# Reading a nanobody interface with a DUF1858 protein

Our target is a DUF1858 domain-containing protein: MIKITSETKLSDILKEYPWLKDELVKISPKFKMLKTPIAKVMMRKVDISKMSKISEIDVNTIITKLNELIESHNNEN

Our binder starts as this nanobody: QVQLVESGGGLVQAGGSLRLSCAASGSVSPSDTMGWYRQAPGKQRELVAAILSVDVIIYADSVKGRFTLSRDNAKNTVYLQMNSLKPEDTAVYYCNVVLRTAYWGQGTQVTVSS

In silico complex, binder last:
């Protein structure tokens, strides 16, 4: 498992956990642009702190939700 | 429904500048994602720039430093200032807003002559 911080890029997370791309809208519907071609550029340019600004959810909550999704998926694989 | 009207395209010599506008009709929030894409003949449509929230802006690498995206929230309008234009910037430029679904403008032609 990679360590996720406020500075971790979305692309680094999705490189390790590609299935997460489809799950990010479960954290917030504000990530619906990931279903559009914006996703390709967004993944390279956006870190957790910017995801916090986009969603209006605090960084620690986003990190907790991400780690919970990753842990749940790894335990089922 | 939302309609998007692009304007500001045209013919310009290399090194010149253009300012594109995209006015959105209907209910659009300052936090809604709006942006510009472009498509040159025989190529796939590609992202140019997008405002992802009130203060998160991203640019394609090919335009960073030359293009500036801004938003006038009172008018529901985004602007793309295009400076130092190159022939490879020639394309139809499309405005986009992401609500429940994506809405697209009709496109405006930008042609940069050498």
């Amino acid at each position: 498992m990679i360590k996720i911080t406020s500075e971790t890029k979305l692309s680094d997370i999705l490189k390790e956990y590609p299935w997460l791309k489809d799950e990010l809208v479960k954290i917030s519907p504000k990530f619906k642009m990931l279903k559009t071609p914006i996703a390709k550029v967004m993944m390279r340019k956006v870190d957790i702190s910017k995801m916090s600004k986009i969603s209006e959810i605090d960084v620690n909550t986003i990190i907790t939700k991400l780690n919970e999704l990753i842990e749940s998926h790894n335990n089922e694989n | 429904q939302v309609q998007l009207v692009e304007s500001g395209g045209g013919l310009v010599q290399a090194g010149g500048s253009l300012r594109l506008s995209c006015a959105a009709s209907g209910s659009v929030s300052p936090s809604d994602t709006m942006g510009w894409y472009r498509q040159a003949p025989g190529k796939q449509r590609e992202l140019v720039a997008a405002i992802l929230s009130v203060d998160v802006i991203i640019y394609a690498d090919s335009v960073k430093g030359r293009f500036t995206l801004s938003r006038d929230n009172a008018k529901n309008t985004v602007y793309l200032q295009m400076n130092s234009l190159k022939p490879e910037d020639t394309a139809v430029y499309y405005c986009n807003v992401v609500l429940r679904t994506a809405y697209w403008g009709q496109g405006t032609q930008v042609t940069v002559s050498s």

The site is mostly helical. The target offers nonpolar side chains, including Met33, Ile38, Val41 and Ile54, among positively charged ones: Lys30, Lys32, Arg44, Lys45, Lys50 and Lys53. No experiments stand behind what follows; structures and binding effects alike are computed predictions.

At the start, the binder's CDR1 loop meets target Lys30 and Met33, CDR2 lies along the stretch from Val41 to Ile54, and CDR3 reaches Lys32, Met33 and Thr36. The framework takes part too: binder Tyr37 and Leu47 cover target Ile38, and binder Asp61 forms salt bridges with target Arg44 and Lys45. Numbering is sequential along each chain and follows no antibody scheme.

We compare each variant with the template, meaning the best design so far. Every change is in the binder.

## V56W, Y59W and R100Y

We begin with V56W and Y59W in CDR2 and R100Y in CDR3, which together are predicted to destabilize the complex. In the template, binder Val56 sits against target Lys50, Lys53 and Ile54, while the other two positions only graze the target. Tryptophan may be too bulky there, but the variant cannot be placed reliably, so we cannot assign blame. We keep the starting design.

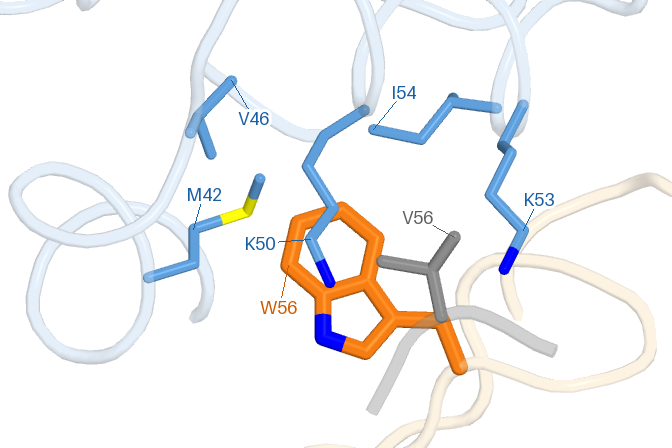
V56W is shown with the old side chain in gray, the new one in orange, and target Met42, Val46, Lys50, Lys53 and Ile54 in blue. Here and below, any dashes link polar atoms that lie close in one sampled model; the text counts only contacts that most of the models share.

## S31A, A50G and I58L

Combining S31A in CDR1 with A50G and I58L in CDR2 is also predicted to destabilize the complex. Alanine lacks the hydroxyl of binder Ser31, and the hydrogen bond to target Lys30 disappears. Binder Leu58 keeps target Met42 and Lys45 but loses Val41, while position 50 stays marginal. Packing against target Lys32, Met33 and Ile54 thins elsewhere, so the cost may be spread across the interface.

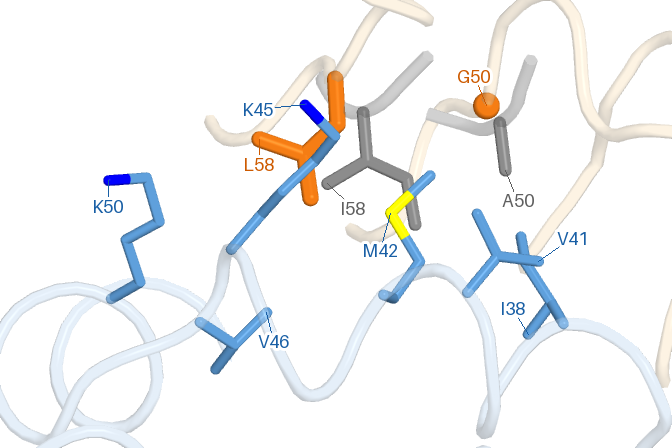
I58L and A50G appear with target Ile38, Val41, Met42 and Lys45.

## S31D, I58D and Y59E

S31D, I58D and Y59E are predicted to destabilize the complex severely, and no dependable binding geometry emerges. Acids might seem natural partners for a lysine-rich target. Binder Ile58, however, rests on target Val41 and Met42 as well as Lys45, and burying a carboxylate against nonpolar groups is a plausible source of the penalty.

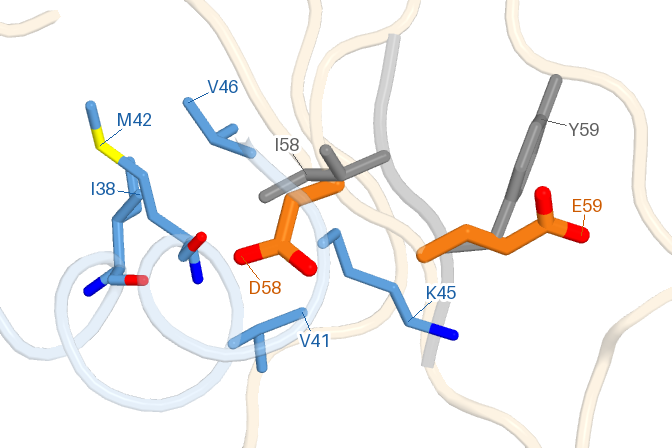
I58D and Y59E are laid onto the earlier design's pose, near target Val41, Met42 and Lys45.

## L52F, S53F and N96P

With L52F and S53F in CDR2 and N96P in CDR3, the prediction is again strong destabilization. Binder Leu52 and Ser53 both touch target Ile54 in the template, where adjacent phenyl rings could crowd each other. Binder Asn96 only skims target Ile38, but proline could distort the base of CDR3. Without a trustworthy structure, both ideas remain guesses.

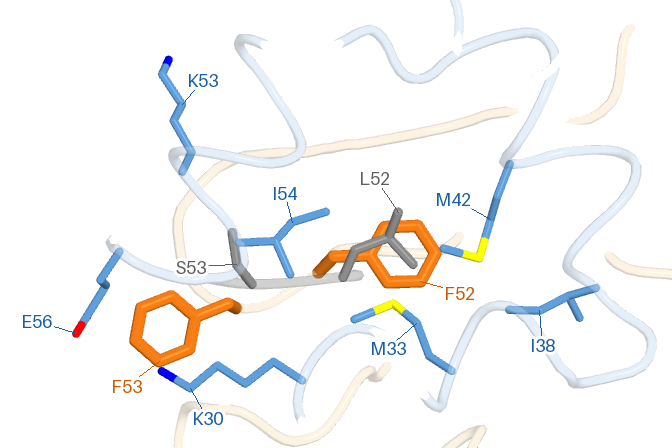
L52F and S53F are drawn with target Met33, Ile38, Met42, Lys53 and Ile54.

## A102L

A single change in CDR3, A102L, is predicted to stabilize the complex. Binder Ala102 has no lasting contact with the target, whereas leucine reaches target Thr36. Threonine has a methyl group as well as a hydroxyl, so the longer side chain probably gains some nonpolar packing. This variant becomes the template.

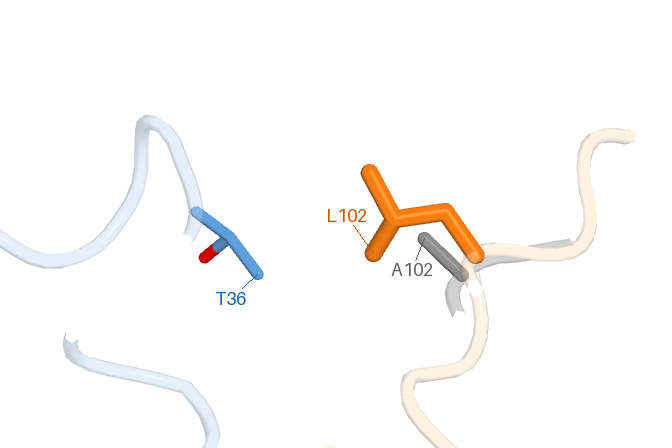
A102L is shown beside target Thr36.

## V56Y

On its own, V56Y is predicted to destabilize the complex greatly. The tyrosine keeps target Lys50 and Ile54 and exchanges Lys53 for Val46. Binder Tyr37 gains target Pro37, but within CDR2, Ser53 loses target Ile54 and Ile58 loses target Met42. In this setting, the ring may be accommodated at its neighbors' expense.

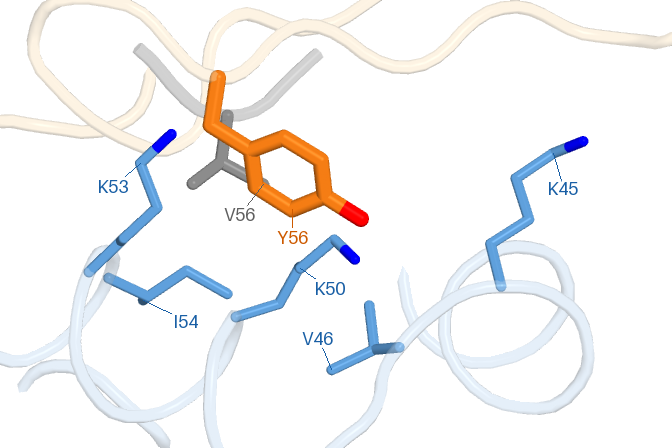
V56Y appears among target Lys45, Val46, Lys50, Lys53 and Ile54.

## T33P, V56Y and R100D

Now V56Y comes with T33P in CDR1 and R100D in CDR3, and the set is predicted to stabilize the complex. Binder Pro33 keeps the contact with target Met33 and adds Lys30. Binder Arg100 had no steady partner, while Asp100 makes a backbone hydrogen bond to target Lys32. Further hydrogen bonds link the binder's Ser31 backbone to target Lys30 and its Tyr37 to target Thr36.

The tyrosine at 56 touches the same residues as in the previous variant, and CDR2 again sheds contacts with target Met42 and Ile54. The reversal therefore depends on one or both companions. Proline may steady CDR1, and aspartate may suit the nearby lysines better than arginine. We carry all three changes forward.

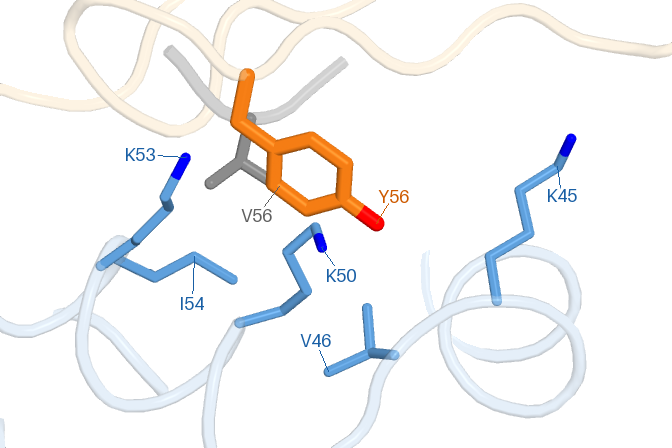
V56Y is drawn in this variant with target Val46, Lys50, Lys53 and Ile54.

## L99N

L99N, in CDR3, is predicted to stabilize the complex further. Binder Leu99 only brushes target Pro29, and asparagine stays just as lightly engaged with target Pro29 and Lys30. The contacts do not explain the gain. Asn99 joins the template.

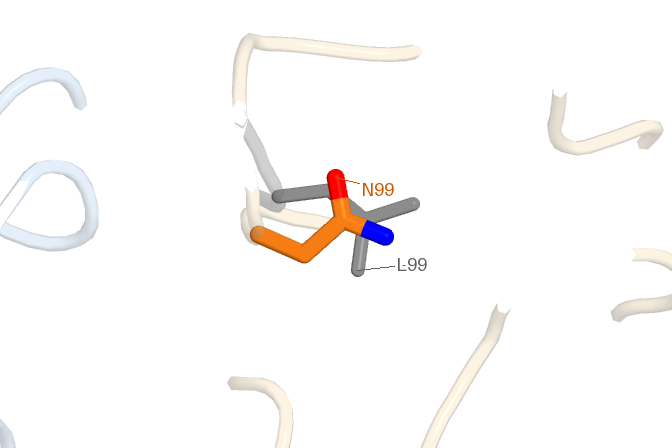
L99N is shown with no target residue close enough to draw.

## V98F

A large destabilization is predicted for V98F in CDR3. In the current template, binder Val98 leans on target Lys30; phenylalanine lies against target Lys32, Met33 and Thr36 instead. Binder Pro33 loses target Lys30, and hydrogen bonds vanish between binder Ser31 and target Glu56 and between binder Tyr37 and target Thr36. New contacts with target Lys45 and Lys53 suggest that the ring shifts the whole binder.

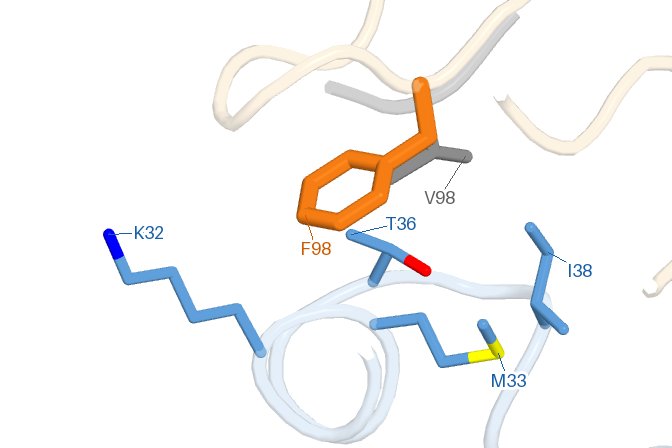
V98F is shown with the old binder laid onto the new pose, beside target Lys32, Met33, Thr36 and Ile38.

## Y59G

Y59G, in CDR2, leaves the predicted stability about where it was. Binder Tyr59 makes only glancing contact with target Val41 and Lys45. Glycine forms a backbone hydrogen bond to that lysine, and binder Lys64 no longer sits close to its like charge. Added flexibility might offset these benefits. The template keeps its tyrosine.

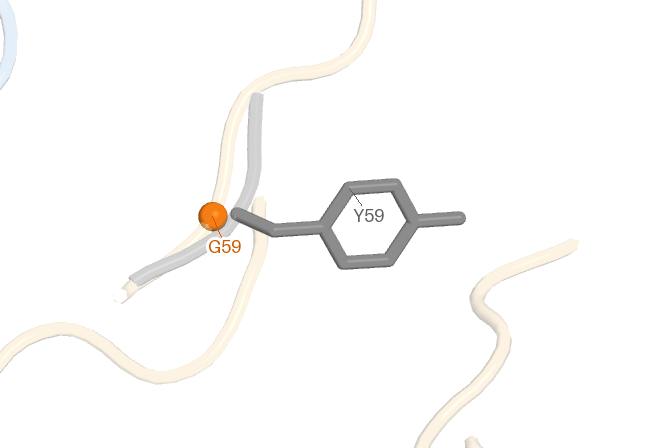
Y59G appears alone, as no target residue is near enough to include.

## S53A, I58V and V98F

Together, S53A, I58V and V98F are predicted neither to stabilize nor to destabilize the complex appreciably. Binder Phe98 spreads over target Lys32, Met33, Thr36 and Ile38, with the same losses at binder Ser31, Pro33 and Tyr37 as before. This time binder Ala53 adds target Ile54, binder Val58 trades target Ile38 for Lys45, and binder Asp100 gains a salt bridge to target Lys32. Such gains may compensate for the ring, but the template stays.

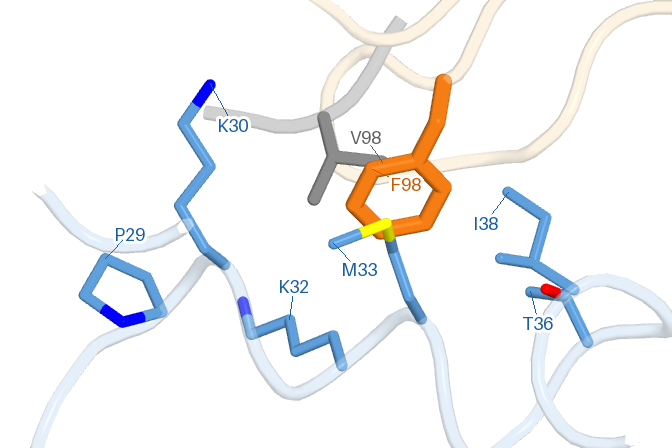
V98F is drawn with target Lys30, Lys32, Met33, Thr36 and Ile38.

## S53A, V98F and N99K

When S53A and V98F come with N99K, they are predicted to destabilize the complex. Binder Ala53 simply keeps target Lys53, and Phe98 again moves to target Lys32, Met33 and Thr36, while binder Tyr37 lets go of that threonine. Binder Lys99 finds no regular partner, and its positive charge may be unwelcome near so many target lysines.

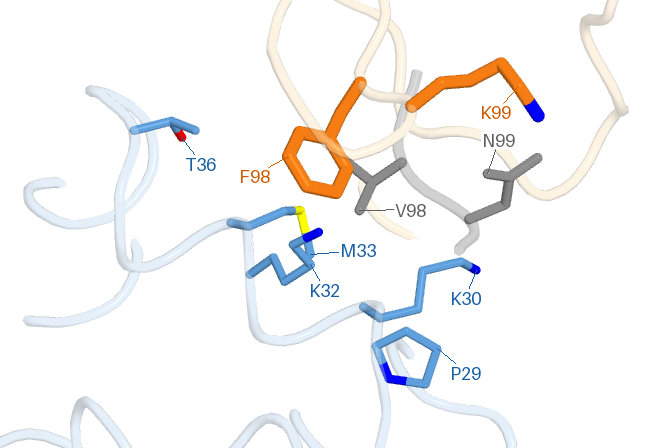
V98F and N99K appear with target Pro29, Lys30, Lys32, Met33 and Thr36.

## S29T, P30S and V98F

Pairing the CDR1 changes S29T and P30S with V98F is predicted to destabilize the complex sharply. Neither CDR1 position holds a steady target contact, before or after. Binder Phe98 takes the same partners as it did alone, and the same links to target Lys30, Thr36 and Glu56 break. That resemblance points to the phenylalanine, although an effect on CDR1 shape remains possible.

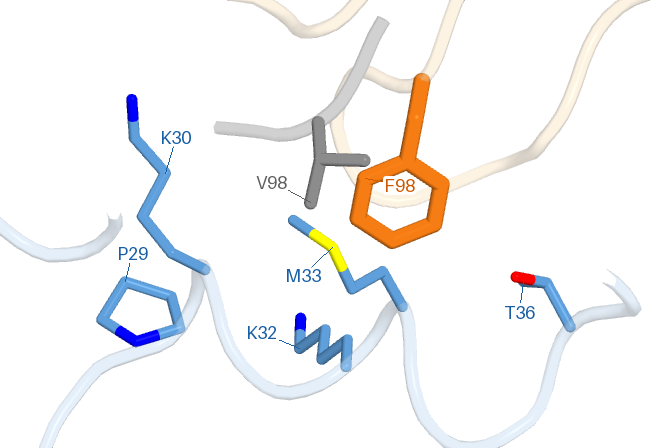
V98F is shown near target Pro29, Lys30, Lys32, Met33 and Thr36.

## S53A, T101S and L102I

Three conservative changes, S53A, T101S and L102I, are predicted to stabilize the complex. Each position keeps its partners: binder Ala53 rests on target Lys53, Ser101 grazes target Lys32, and Ile102 covers target Lys32 and Thr36. Binder Tyr37 even loses its packing against target Thr36. The contacts offer no clear explanation, and we cannot credit any one change. All three enter the template.

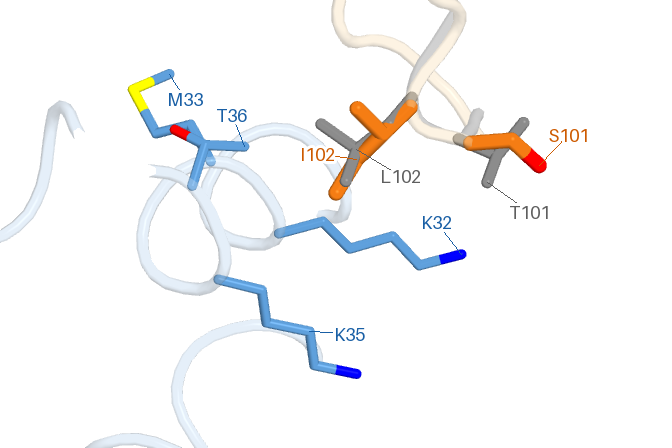
L102I and T101S are drawn with target Lys32, Met33, Lys35 and Thr36.

## D32E, L52R and A53P

D32E in CDR1, with L52R and A53P in CDR2, is predicted to destabilize the complex heavily, leaving no reliable docked arrangement. Binder Asp32 is peripheral, but Leu52 sits among target Met33, Ile38 and Ile54. Arginine would bring charge into that nonpolar patch, on an already positive surface. Proline next door could also bend the loop where it meets target Lys53.

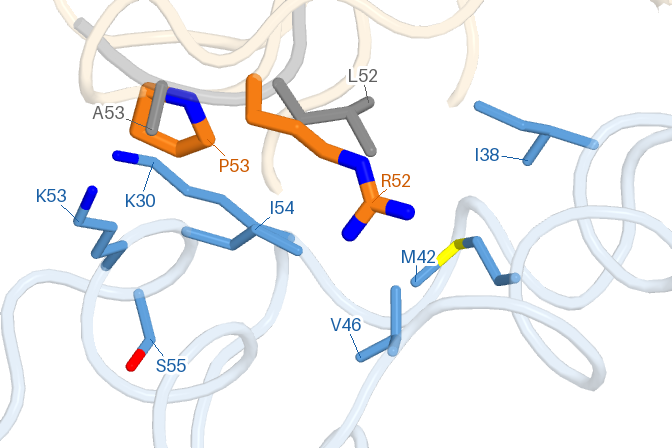
L52R and A53P are laid onto the earlier design's pose, with target Ile38, Met42, Lys53 and Ile54.

## V98F with Ala53, Ser101 and Ile102 in place

Tried alone on the updated template, V98F is predicted to destabilize the complex strongly. Binder Val98 touches target Lys30 and Met33; phenylalanine keeps the methionine but swaps the lysine for target Thr36. In the binder's framework, Arg45 loses target Pro37 and Trp104 loses target Thr36. Ala53 was present in both milder results with Phe98, but evidently does not guarantee that the ring is tolerated.

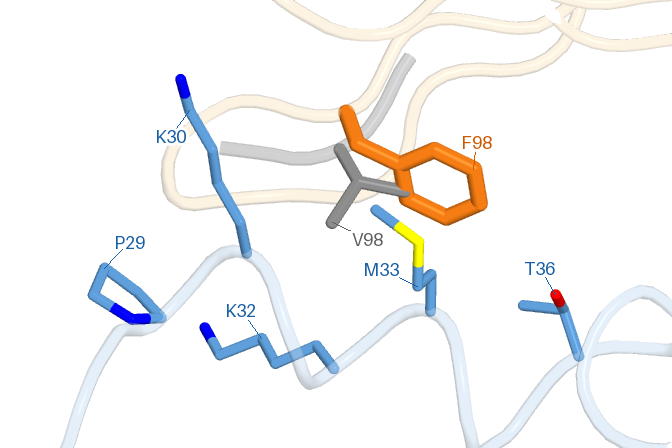
V98F appears beside target Lys30, Lys32, Met33 and Thr36.

## P33V, L52N and I102L

For P33V, L52N and I102L, the prediction is a far less stable complex, with the binder's placement uncertain. Leucine at 102 served in earlier templates, so suspicion falls on the other changes. Valine replaces the rigid proline facing target Lys30 and Met33, and asparagine puts a polar amide where binder Leu52 met target Met33, Ile38 and Ile54.

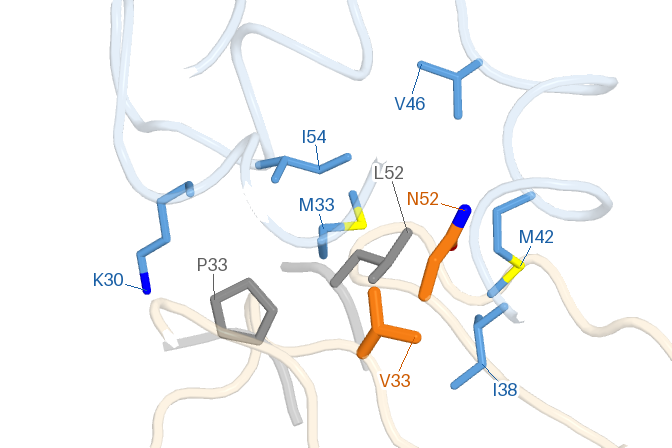
L52N and P33V are shown with target Lys30, Met33, Ile38 and Ile54.

## Y56D

Y56D is predicted to destabilize the complex. Binder Tyr56 spans target Val46, Lys50 and Ile54. Aspartate stays against the lysine and forms a salt bridge with it, but gives up the nonpolar partners. An exposed ion pair competes with water, and here it seems to be worth less than the packing it replaces.

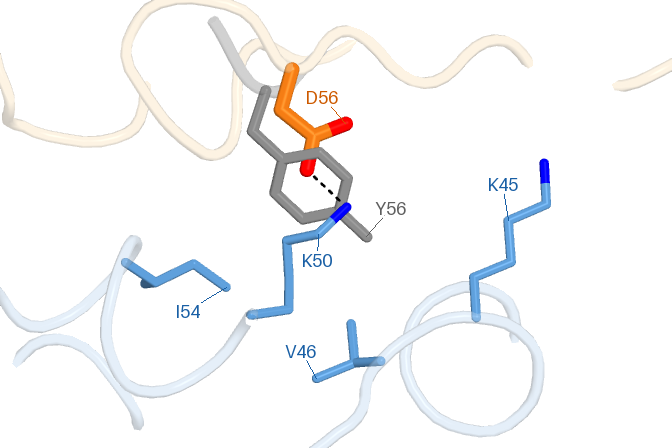
Y56D is drawn with target Lys45, Val46, Lys50 and Ile54.

## P30S, I58V and V98F

P30S, I58V and V98F are predicted to destabilize the complex by a wide margin. Binder position 30 still has no steady contact, and Val58 retains target Val41. Binder Phe98 again exchanges target Lys30 for Thr36, while binder Leu52 loses target Met33. Notice that Ala53, Val58 and Phe98 were neutral together earlier; that tolerance does not carry over to this sequence.

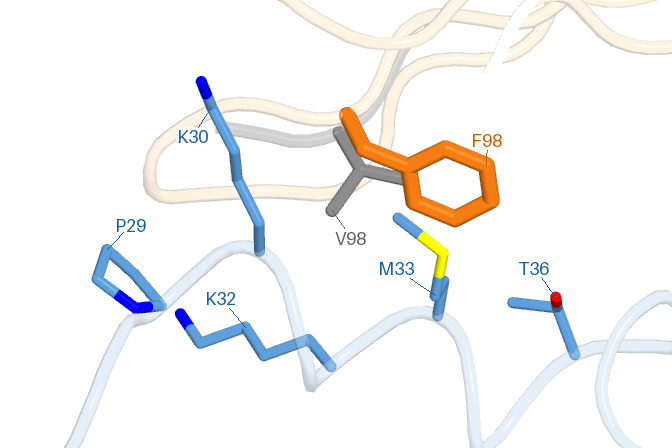
V98F is shown among target Pro29, Lys30, Lys32, Met33 and Thr36.

## The resulting design

The best design overall is the template established by S53A, T101S and L102I: QVQLVESGGGLVQAGGSLRLSCAASGSVSPSDPMGWYRQAPGKQRELVAAILAVDYIIYADSVKGRFTLSRDNAKNTVYLQMNSLKPEDTAVYYCNVVNDSIYWGQGTQVTVSS

Relative to the start, it carries T33P, S53A, V56Y, L99N, R100D, T101S and A102I. Its complex is predicted to be far more stable, and its interface is modelled with confidence.

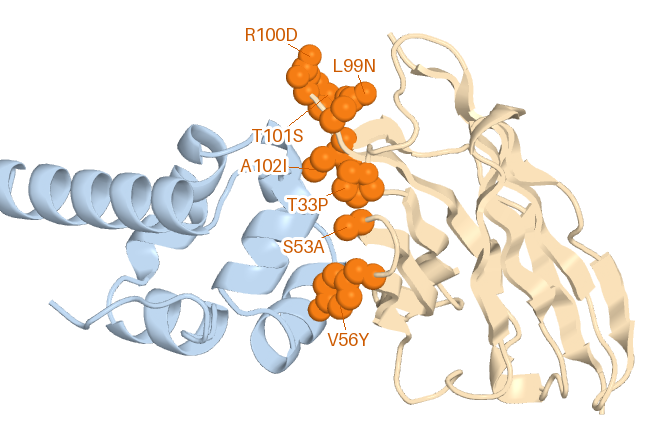
The whole final complex shows the target in pale blue and the binder in pale orange, with side chains that differ from the start as orange spheres.

## What this target wants

The predictions favor a nonpolar center. Binder Leu52 meets target Met33, Ile38 and Ile54, while binder Tyr37, Leu47 and Ile58 together cover target Pro37, Ile38 and Val41. On one side, they favor proline at binder position 33 and a compact valine at 98 against target Lys30 and Met33, with leucine or isoleucine at 102 reaching target Thr36. On the other, tyrosine at 56 does better than aspartate, although it displaced valine only alongside T33P and R100D.

Polar contacts surround this center. The backbones of binder Ser31 and Asp100 hydrogen-bond to target Lys30 and Lys32, and binder Asp61 pairs with target Arg44. Asparagine is preferred to leucine at binder position 99, for reasons the contacts leave open.

The predictions argue most clearly against phenylalanine at binder position 98, which never improves on a template. They also discourage polar or bulky replacements at 52 and an acid at 58, though that evidence comes from combined changes. For all this target's lysines, they favor keeping well-fitted nonpolar packing over trading it for a complementary charge.